The target was a DUF5615 domain-containing protein: MSQLRFFLDEDVYAAVAVALRRAGVDAVSTPEAGRLGESDESQLSWATAAGRAIVTFNVAHFARLHAECLQQGRDHAGIVVSAQRPVGETLRRLLALANAIDGDRMKNRLEFLSDW

The starting binder was a nanobody, numbered here sequentially along its chain: EVQLVESGGGVVQPGGSLRLSCAASGFTVGDAIMYWYRQAAGIERELIASIVSESTTFYVDSVKGRFTISRDNSENTMYLQMNSLRAEDTGLYYCAKLELDYGGGNEENAKVYDVWGQGTLVTVSS

Backbone model:
């Protein structure tokens, strides 16, 4: 079993994690995990150790982190990047992604929420 | 005013089928994220299925392959088709709709709530 699980970076609205869970998708936000103020690198490492794809509105930084992981042979549990979007749209697209891609397939992937 | 009214519950034998309906008013079912929950006696309500779009649905393991969530925009109604019913499926079945409350009109302050129907009773008994 490998349903995709999410960790939401600080810049993603907290309501998205709550709504994902109400719809049946495991998600944790940065405040809920007690991780406010952590660096992007630390956030990615934590999400990876927790088996969660990280969701962020900081496209440029996380695309760079993804490329660095590939160059260095470091694994991650998935990165989902998006331009800033309303809560409802962010939620719907993440649900579509989680329905289509499981956690095993999300490993080491960079997904753009605009594709979902 | 958002309202949800369930119907279609009843008594059925193990292995039987029922279709529950959730008639909606005050919104368009096709625009909403909606769920079915059930509550057995002495147990907290549990999510059993959710629908985001016609191609995006989720089910808990105990109902996968037996239950199908769907909706019909022309009737503004959500359905739960329940097949191969078992005694453990007995309970009060509720439909619900996700609500987002945007305090102050911005996304940062959004709060998540559910709107619930009254429930319809399903009894699986020989």
């Amino acid at each position: 079993m490998s349903q995709l699980r999410f960790f939401l970076d600080e810049d993603v609205y907290a309501a998205v994690a709550v709504a994902l869970r109400r719809a049946g998708v495991d998600a944790v936000s940065t405040p809920e995990a007690g991780r406010l103020g952590e660096s992007d690198e630390s956030q990615l490492s934590w999400a990876t150790a927790a088996g969660r794809a990280i969701v962020t509105f900081n496209v440029a930084h996380f695309a760079r982190l993804h490329a660095e992981c590939l160059q260095q042979g470091r694994d991650h549990a998935g990165i989902v990047v998006s331009a800033q979007r309303p809560v409802g749209e962010t939620l719907r697209r993440l649900l579509a992604l989680a329905n289509a891609i499981d956690g095993d397939r999300m490993k080491n992937r960079l997904e753009f929420l605009s594709d979902w | 005013e958002v309202q949800l009214v369930e119907s279609g519950g009843g008594v059925v034998q193990p292995g039987g089928s029922l279709r529950l309906s959730c008639a909606a008013s005050g919104f368009t079912v096709g625009d909403a994220i909606m769920y079915w929950y059930r509550q057995a006696a002495g147990i907290e309500r549990e999510l059993i299925a959710s629908i985001v779009s016609e191609s995006t649905t989720f089910y808990v393991d105990s109902v996968k392959g037996r239950f199908t969530i769907s909706r019909d925009n022309s009737e503004n109604t959500m359905y739960l088709q329940m097949n191969s019913l078992r005694a453990e499926d007995t309970g009060l079945y509720y439909c619900a709709k996700l609500e987002l409350d945007y305090g102050g009109g911005n996304e940062e302050n959004a709060k998540v709530y559910d709107v619930w129907g009254q429930g319809t009773l399903v009894t699986v008994s020989s």

All structures and outcomes below came from computational prediction, and none was measured in an experiment.

## Variant 1: F58N, Y102F, Y113Q

Within the binder, F58N, Y102F and Y113Q together sharply decreased predicted affinity, so the starting design remained the current lead. F58, in the binder's CDR2 loop, had rested against target V25, L95, A98 and N99. In CDR3, Y102 had leaned on target V87, while Y113 only grazed target R22. The variant could not be placed reliably on the target. Putting a polar amide on a largely hydrophobic patch was a possible cause, though the changes were not separated.

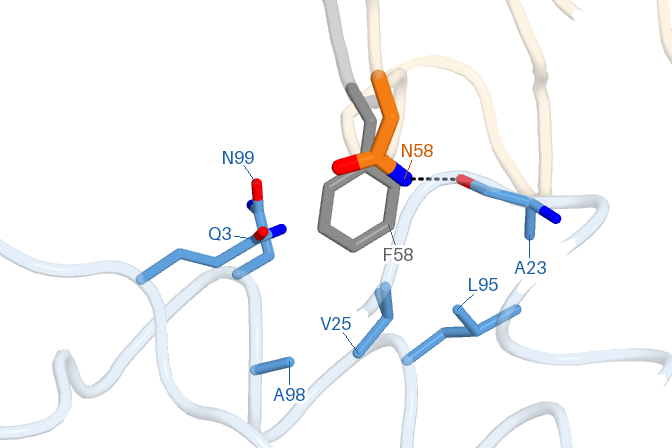
Binder F58N beside target V25, L95, A98 and N99, with the old side chain gray, the new one orange and target residues blue. Dashes in these pictures mark polar contacts in a single prediction; only those that persist from model to model count as bonds in the text.

## Variant 2: S50G

Compared with the current lead, S50G was predicted to be far worse. Binder S50, in CDR2, had sat against target A23 and hydrogen-bonded to its backbone. With glycine, no dependable binding arrangement emerged. Glycine has no side chain and makes the backbone more flexible, and either property could have caused the loss.

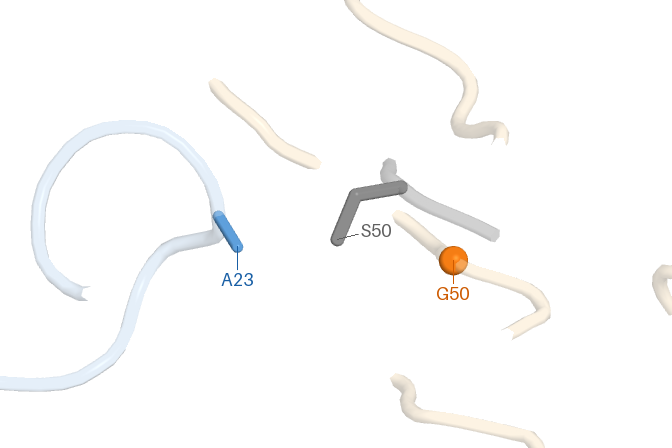
Binder S50G next to target A23.

## Variant 3: E107V, V112W

Against the target, the form with E107V and V112W performed far worse in prediction than the current lead. In the binder's CDR3, E107 had touched target Y13, P86 and V87 and hydrogen-bonded to the V87 backbone. Binder V112 had nestled against A15, V18, A19 and R22 on a target helix. The new contacts were uncertain. Tryptophan may have been too bulky for the space valine occupied, but its effect was not isolated.

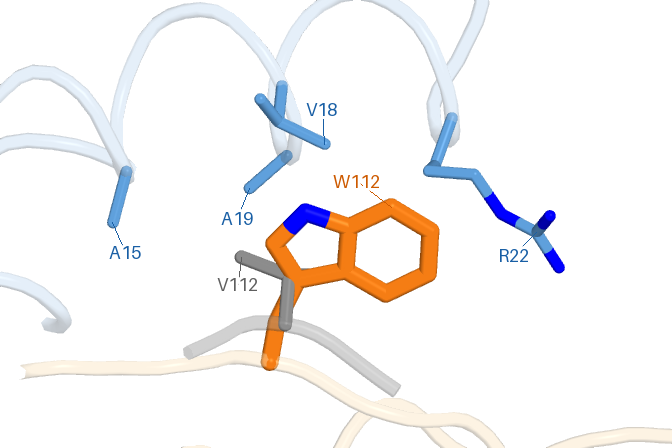
Binder V112W with target A15, V18, A19 and R22.

## Variant 4: T57N

The modelled interface after T57N was plausibly as stable as before, and the current lead was kept. Binder T57, in CDR2, had hydrogen-bonded to target N99 through its backbone, and asparagine did the same. A bond made by the main chain can survive a side-chain swap, which probably explained the tolerance. Elsewhere, binder D114 stopped packing against target R22 without evident cost.

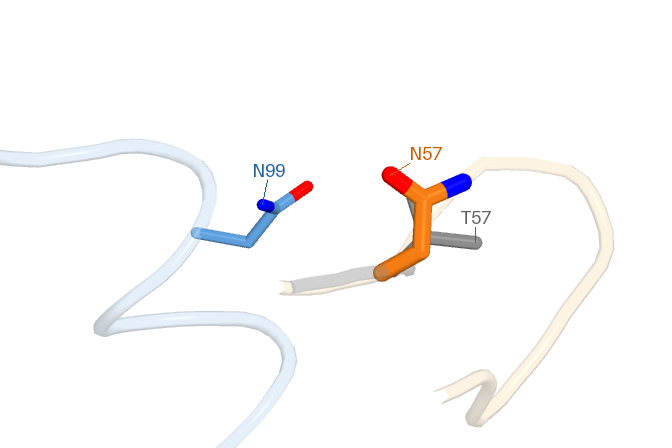
Binder T57N beside target N99.

## Variant 5: T56S, V112L

The T56S and V112L changes greatly lowered the binder's expected affinity relative to the current lead. Binder T56, in CDR2, had lain against target L95 and N99, and binder V112 against the helix carrying target A19. No trustworthy pose was found for the variant. Both changes looked conservative, but serine removed a methyl group and leucine lengthened a closely surrounded side chain, so either might have spoiled the fit.

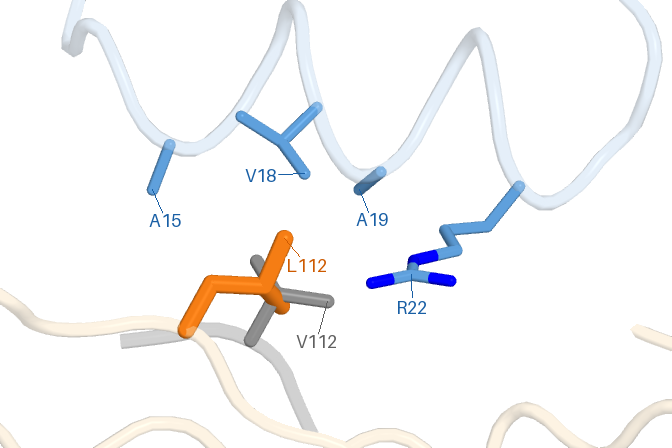
Binder V112L among target A15, V18, A19 and R22.

## Variant 6: I33T, F58T, E108L

Set against the current lead, I33T, F58T and E108L gave a far worse computed result. Binder I33, in CDR1, had contacted target L91 and R92, binder F58 had covered the patch around target L95, and E108 in CDR3 had met target Y13. The variant's placement was unresolved. Replacing two hydrophobic residues with smaller, more polar threonines may have left too little nonpolar surface against that helix, although E108L could also have contributed.

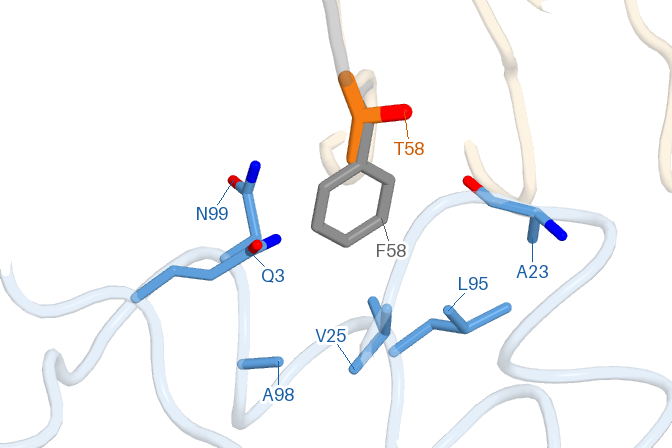
Binder F58T, laid onto the earlier design's pose, with target V25, L95, A98 and N99.

## Variant 7: I33Y, E107D

The form carrying I33Y and E107D was predicted to perform far worse than the current lead. Tyrosine put a large ring where binder I33 had fitted against target L91 and R92. Aspartate kept the charge of binder E107 but shortened its reach toward target V87. Crowding at position 33 was one possibility, but without a credible model of the complex, neither change could be singled out.

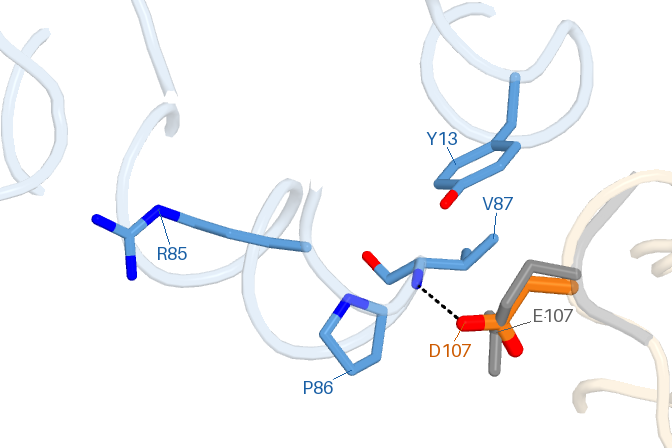
Binder E107D near target Y13, R85, P86 and V87.

## Variant 8: S50T, T57N, F58M

After S50T, T57N and F58M, the predicted interface was plausibly about as stable as before, and the changes were not carried forward. Binder T50 preserved both the packing and the hydrogen bond at target A23, consistent with threonine sharing serine's hydroxyl. Binder M58 held only target L95 from phenylalanine's wider patch, binder N57 merely brushed target N99, and binder T56 lost target L95. Apparently this region could spare some contacts, at least with a hydrophobic residue still at 58.

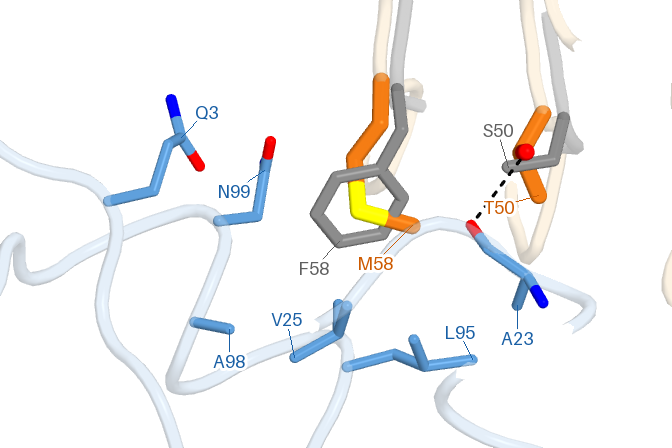
Binder F58M and S50T with target A23, V25, L95, A98 and N99.

## Variant 9: V112E

On its own, V112E cut the binder's predicted affinity far below that of the current lead. Valine had offered a compact, nonpolar surface to target A15, V18, A19 and R22, whereas the glutamate variant had no well-defined bound position. Although target R22 might have seemed a good partner for an acid, the other neighbours were nonpolar. Stripping water from a charge in that setting was probably costly, and the extra length may also have hurt.

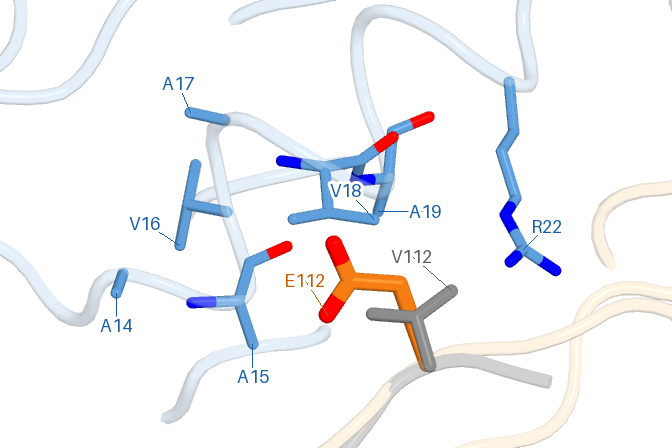
Binder V112E, superimposed on the earlier design's pose, with target A15, V18, A19 and R22.

## Variant 10: T56M, T57Q, E107G

Relative to the current lead, T56M, T57Q and E107G came out far worse in the calculation. The CDR2 changes put longer side chains beside target L95 and N99, while glycine removed the CDR3 side chain that had met target Y13, P86 and V87. The resulting complex was too uncertain to interpret, so the contacts could not distinguish crowding in one loop from loosening of the other.

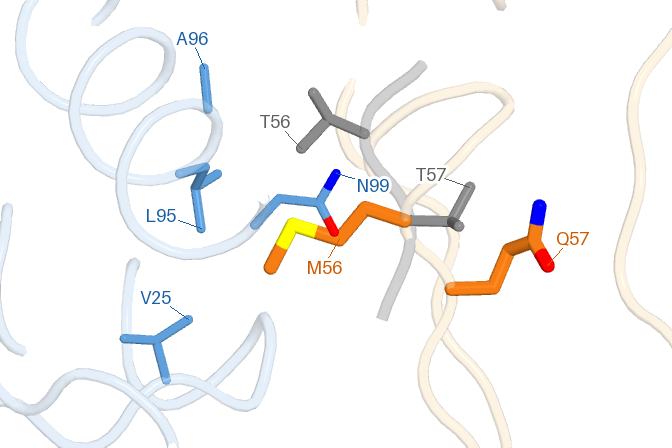
Binder T56M and T57Q beside target V25, L95, A96 and N99.

## Variant 11: Y113K

Against the target, the Y113K form was predicted to perform better than the current lead, and it took over that role. Binder Y113 had only skimmed target R22, and lysine made no lasting target contact. The differences lay elsewhere. Binder framework residue Y37 gained a hydrogen bond to the target R22 backbone, the backbone bond to target N99 moved from binder T57 to S55, and binder D114 lost its packing against R22. The benefit therefore seemed indirect, perhaps a small resettling of the binder.

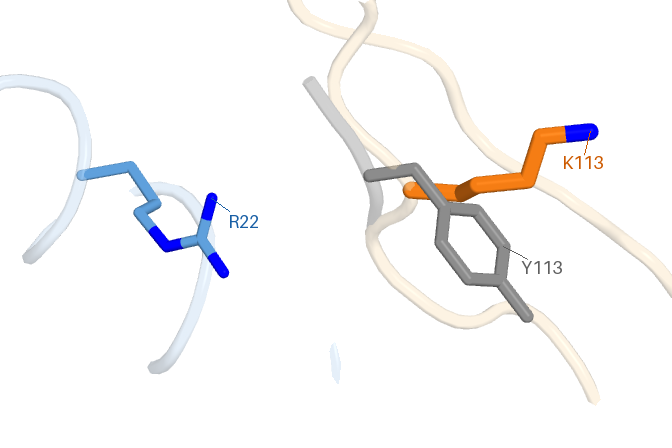
Binder Y113K near target R22.

## Variant 12: T56N, V112K

The computed interface after T56N and V112K was plausibly far less stable than that of the current lead. Binder T56 had been touching target N99, and binder V112 target V18, A19 and R22. The variant gave no convincing docked structure. Lysine brought a long, positive side chain to a mostly nonpolar site beside an arginine. That made it the likelier culprit, in keeping with the earlier changes at 112, though T56N was not ruled out.

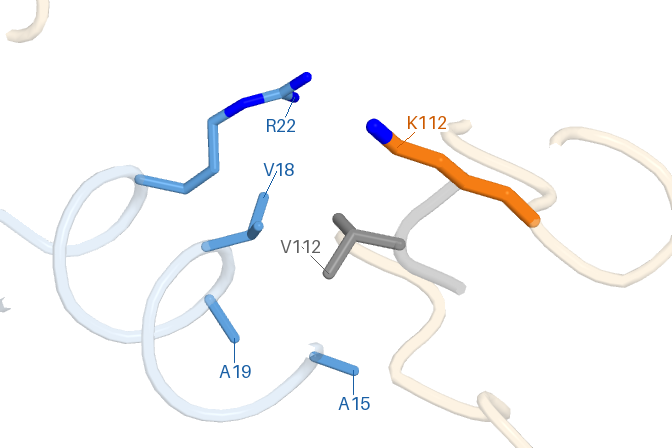
Binder V112K, laid onto the earlier design's pose, with target A15, V18, A19 and R22.

## Variant 13: S55T, L100F, K111E

Together, S55T, L100F and K111E increased the binder's predicted affinity, and all three joined Y113K in the current lead. In CDR3, L100 had reached only target V87, whereas F100 spanned target A15, A19, V87 and L91, bridging two helices. Binder Y102 and A110 also picked up contact with target V87. Binder T55 kept the backbone bond to target N99, and binder E111, like the lysine before it, scarcely met target A15. The ring's broader hydrophobic coverage was the most plausible explanation, but L100F was never tested alone.

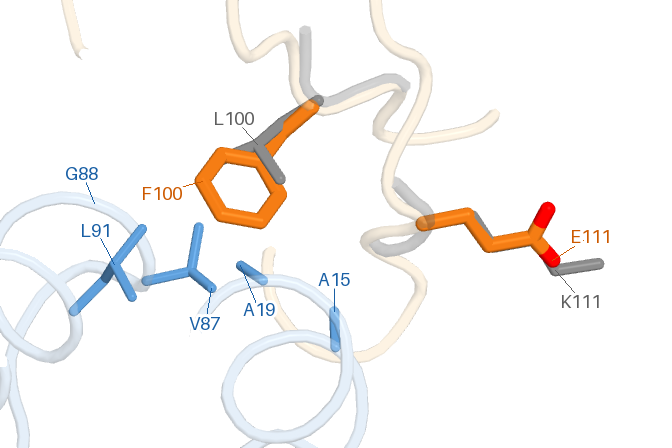
Binder L100F and K111E with target A15, A19, V87, G88 and L91.

## Variant 14: T56V, E108Y

Compared with the current lead, T56V with E108Y was computed to be better, and both changes were carried forward. Valine, similar in shape to threonine but nonpolar, kept contact with target N99 and added target A96. Binder E108 had by now been only glancing off target Y13. Tyrosine lay against target D11 and Y13 and hydrogen-bonded to the D11 backbone and to target Q84, its ring and hydroxyl seemingly suiting these loops. Binder A110 lost its contact with target V87. Either change, or both, could have supplied the gain.

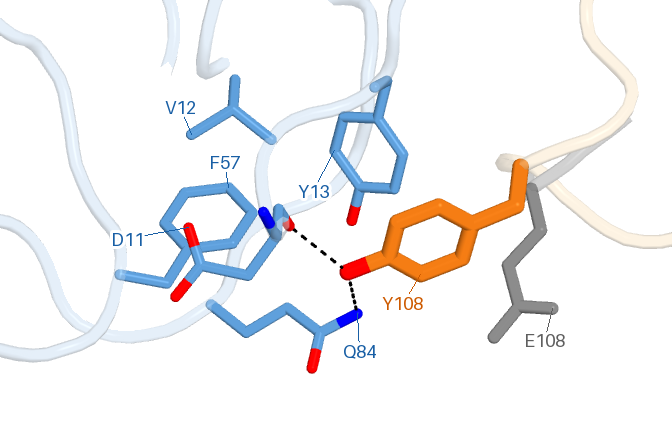
Binder E108Y among target D11, V12, Y13, F57 and Q84.

## Variant 15: S50G

The S50G form of the current lead performed far worse in prediction than its parent. Glycine made no persistent target contact, giving up serine's packing and hydrogen bond at target A23. Binder F58 exchanged target V25 and L95 for A23, and binder Y37 lost its bond to the target R22 backbone. This suggested that serine both held the target directly and helped keep neighbouring binder residues in place.

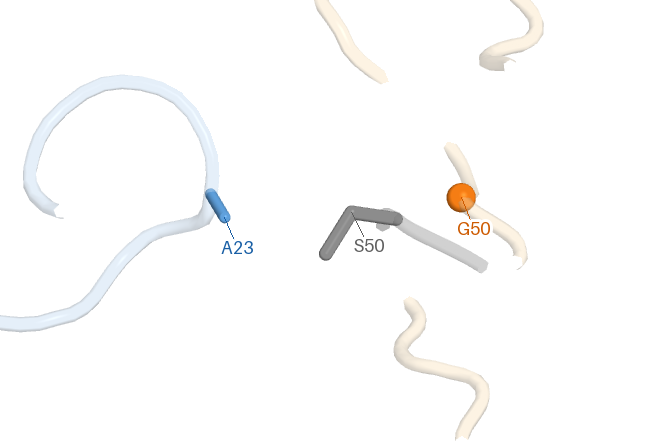
Binder S50G beside target A23.

## Variant 16: E107S

With E107S, the modelled interface was plausibly as stable as before, so the current lead kept its glutamate. Serine still touched target Y13 but lost target P86 and V87, including the hydrogen bond to the V87 backbone. Those contacts appeared dispensable in this design. The result was also a reason not to blame variants 3, 7 and 10 on binder position 107, since each had carried other changes.

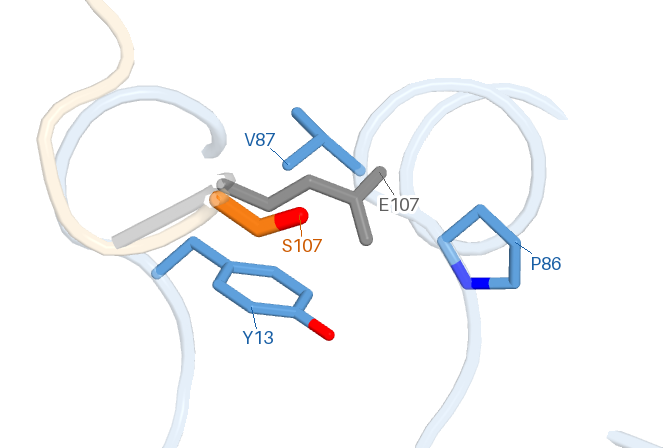
Binder E107S with target Y13, P86 and V87.

## Variant 17: S50M, T57Q

The S50M and T57Q changes steeply reduced expected affinity relative to the current lead. Methionine still touched target A23 but lacked serine's hydrogen bond, while binder position 57 stayed at the fringe of target N99. Binder Y35, Y37 and F58 lost their contacts with target A23, R22 and A98, respectively, although binder V52 gained packing against target R92. The longer side chain at 50, with no hydroxyl, probably disturbed its surroundings, but a contribution from T57Q remained possible.

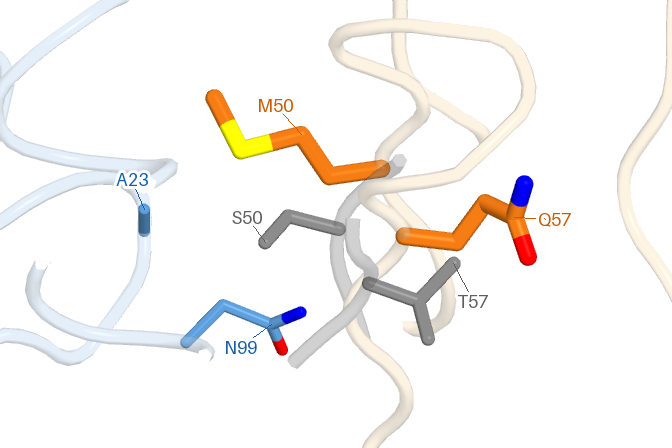
Binder S50M and T57Q with target A23 and N99.

## Variant 18: A32I, T57S

Judged against the current lead, A32I with T57S was predicted to be worse. Binder A32, in CDR1, had lightly touched target R92. Isoleucine made no consistent contact, and its neighbour I33 lost its packing against R92. Binder S57, like threonine, hardly reached target N99. Added bulk at 32 may have shifted CDR1, though the two changes were not tested apart.

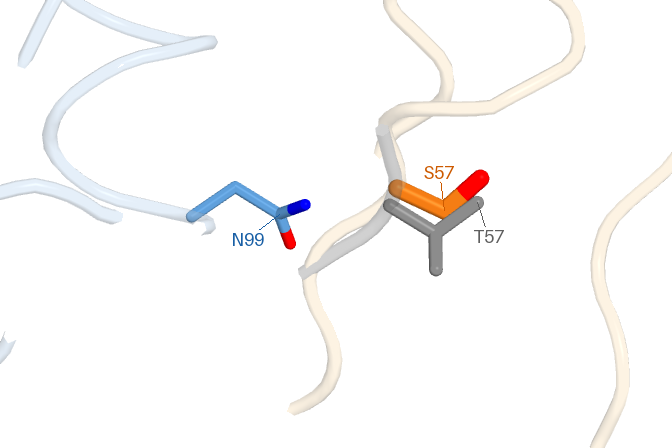
Binder T57S next to target N99.

## The final design

The best design was variant 14, which carried S55T, T56V, L100F, E108Y, K111E and Y113K. It was predicted to be far better than the starting nanobody, and its interface was modelled with confidence.

Its sequence was: EVQLVESGGGVVQPGGSLRLSCAASGFTVGDAIMYWYRQAAGIERELIASIVSETVTFYVDSVKGRFTISRDNSENTMYLQMNSLRAEDTGLYYCAKLEFDYGGGNEYNAEVKDVWGQGTLVTVSS

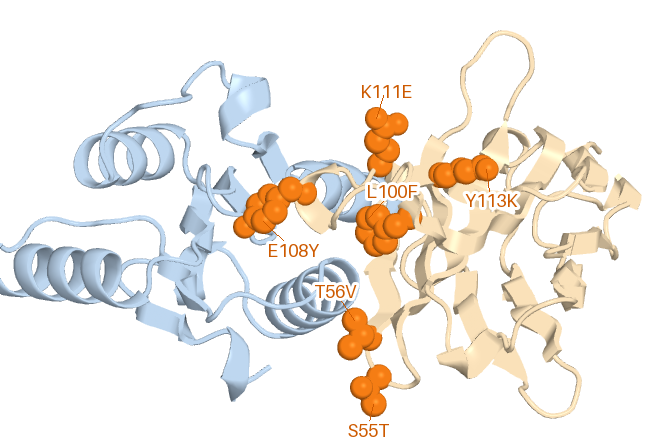
The whole final complex, with the target pale blue, the binder pale orange and side chains that differ from the start as orange spheres.

## What the target wanted from a binder

The predictions favored hydrophobic coverage of two target helices. Binder I33, V52, V56 and F58 lined the stretch from target L91 to N99, binder Y35, L98 and V112 covered target V18 to A23, and binder F100 bridged the two. Around these, binder Y37 and S50 hydrogen-bonded to the target backbone, the backbones of binder D31 and V52 bonded to target R92, and binder D114 formed a salt bridge with target R22.

On the binder, the preferred side chains were a small hydroxyl-bearing one at 50, a compact valine at 112 and, less certainly, isoleucine at 33 and a sizeable hydrophobic residue at 58. Phenylalanine at 100, tyrosine at 108 and valine at 56 each accompanied a predicted gain alongside other changes, while lysine at 113 helped alone, apparently indirectly. Position 57 tolerated asparagine, and 107 tolerated serine.

The predictions argued most clearly against glycine at binder position 50 and glutamate at 112. With the weaker evidence of combined changes, they also disfavored other larger residues at 112, extra bulk at 32 or 50, replacing I33, and small polar residues at 58.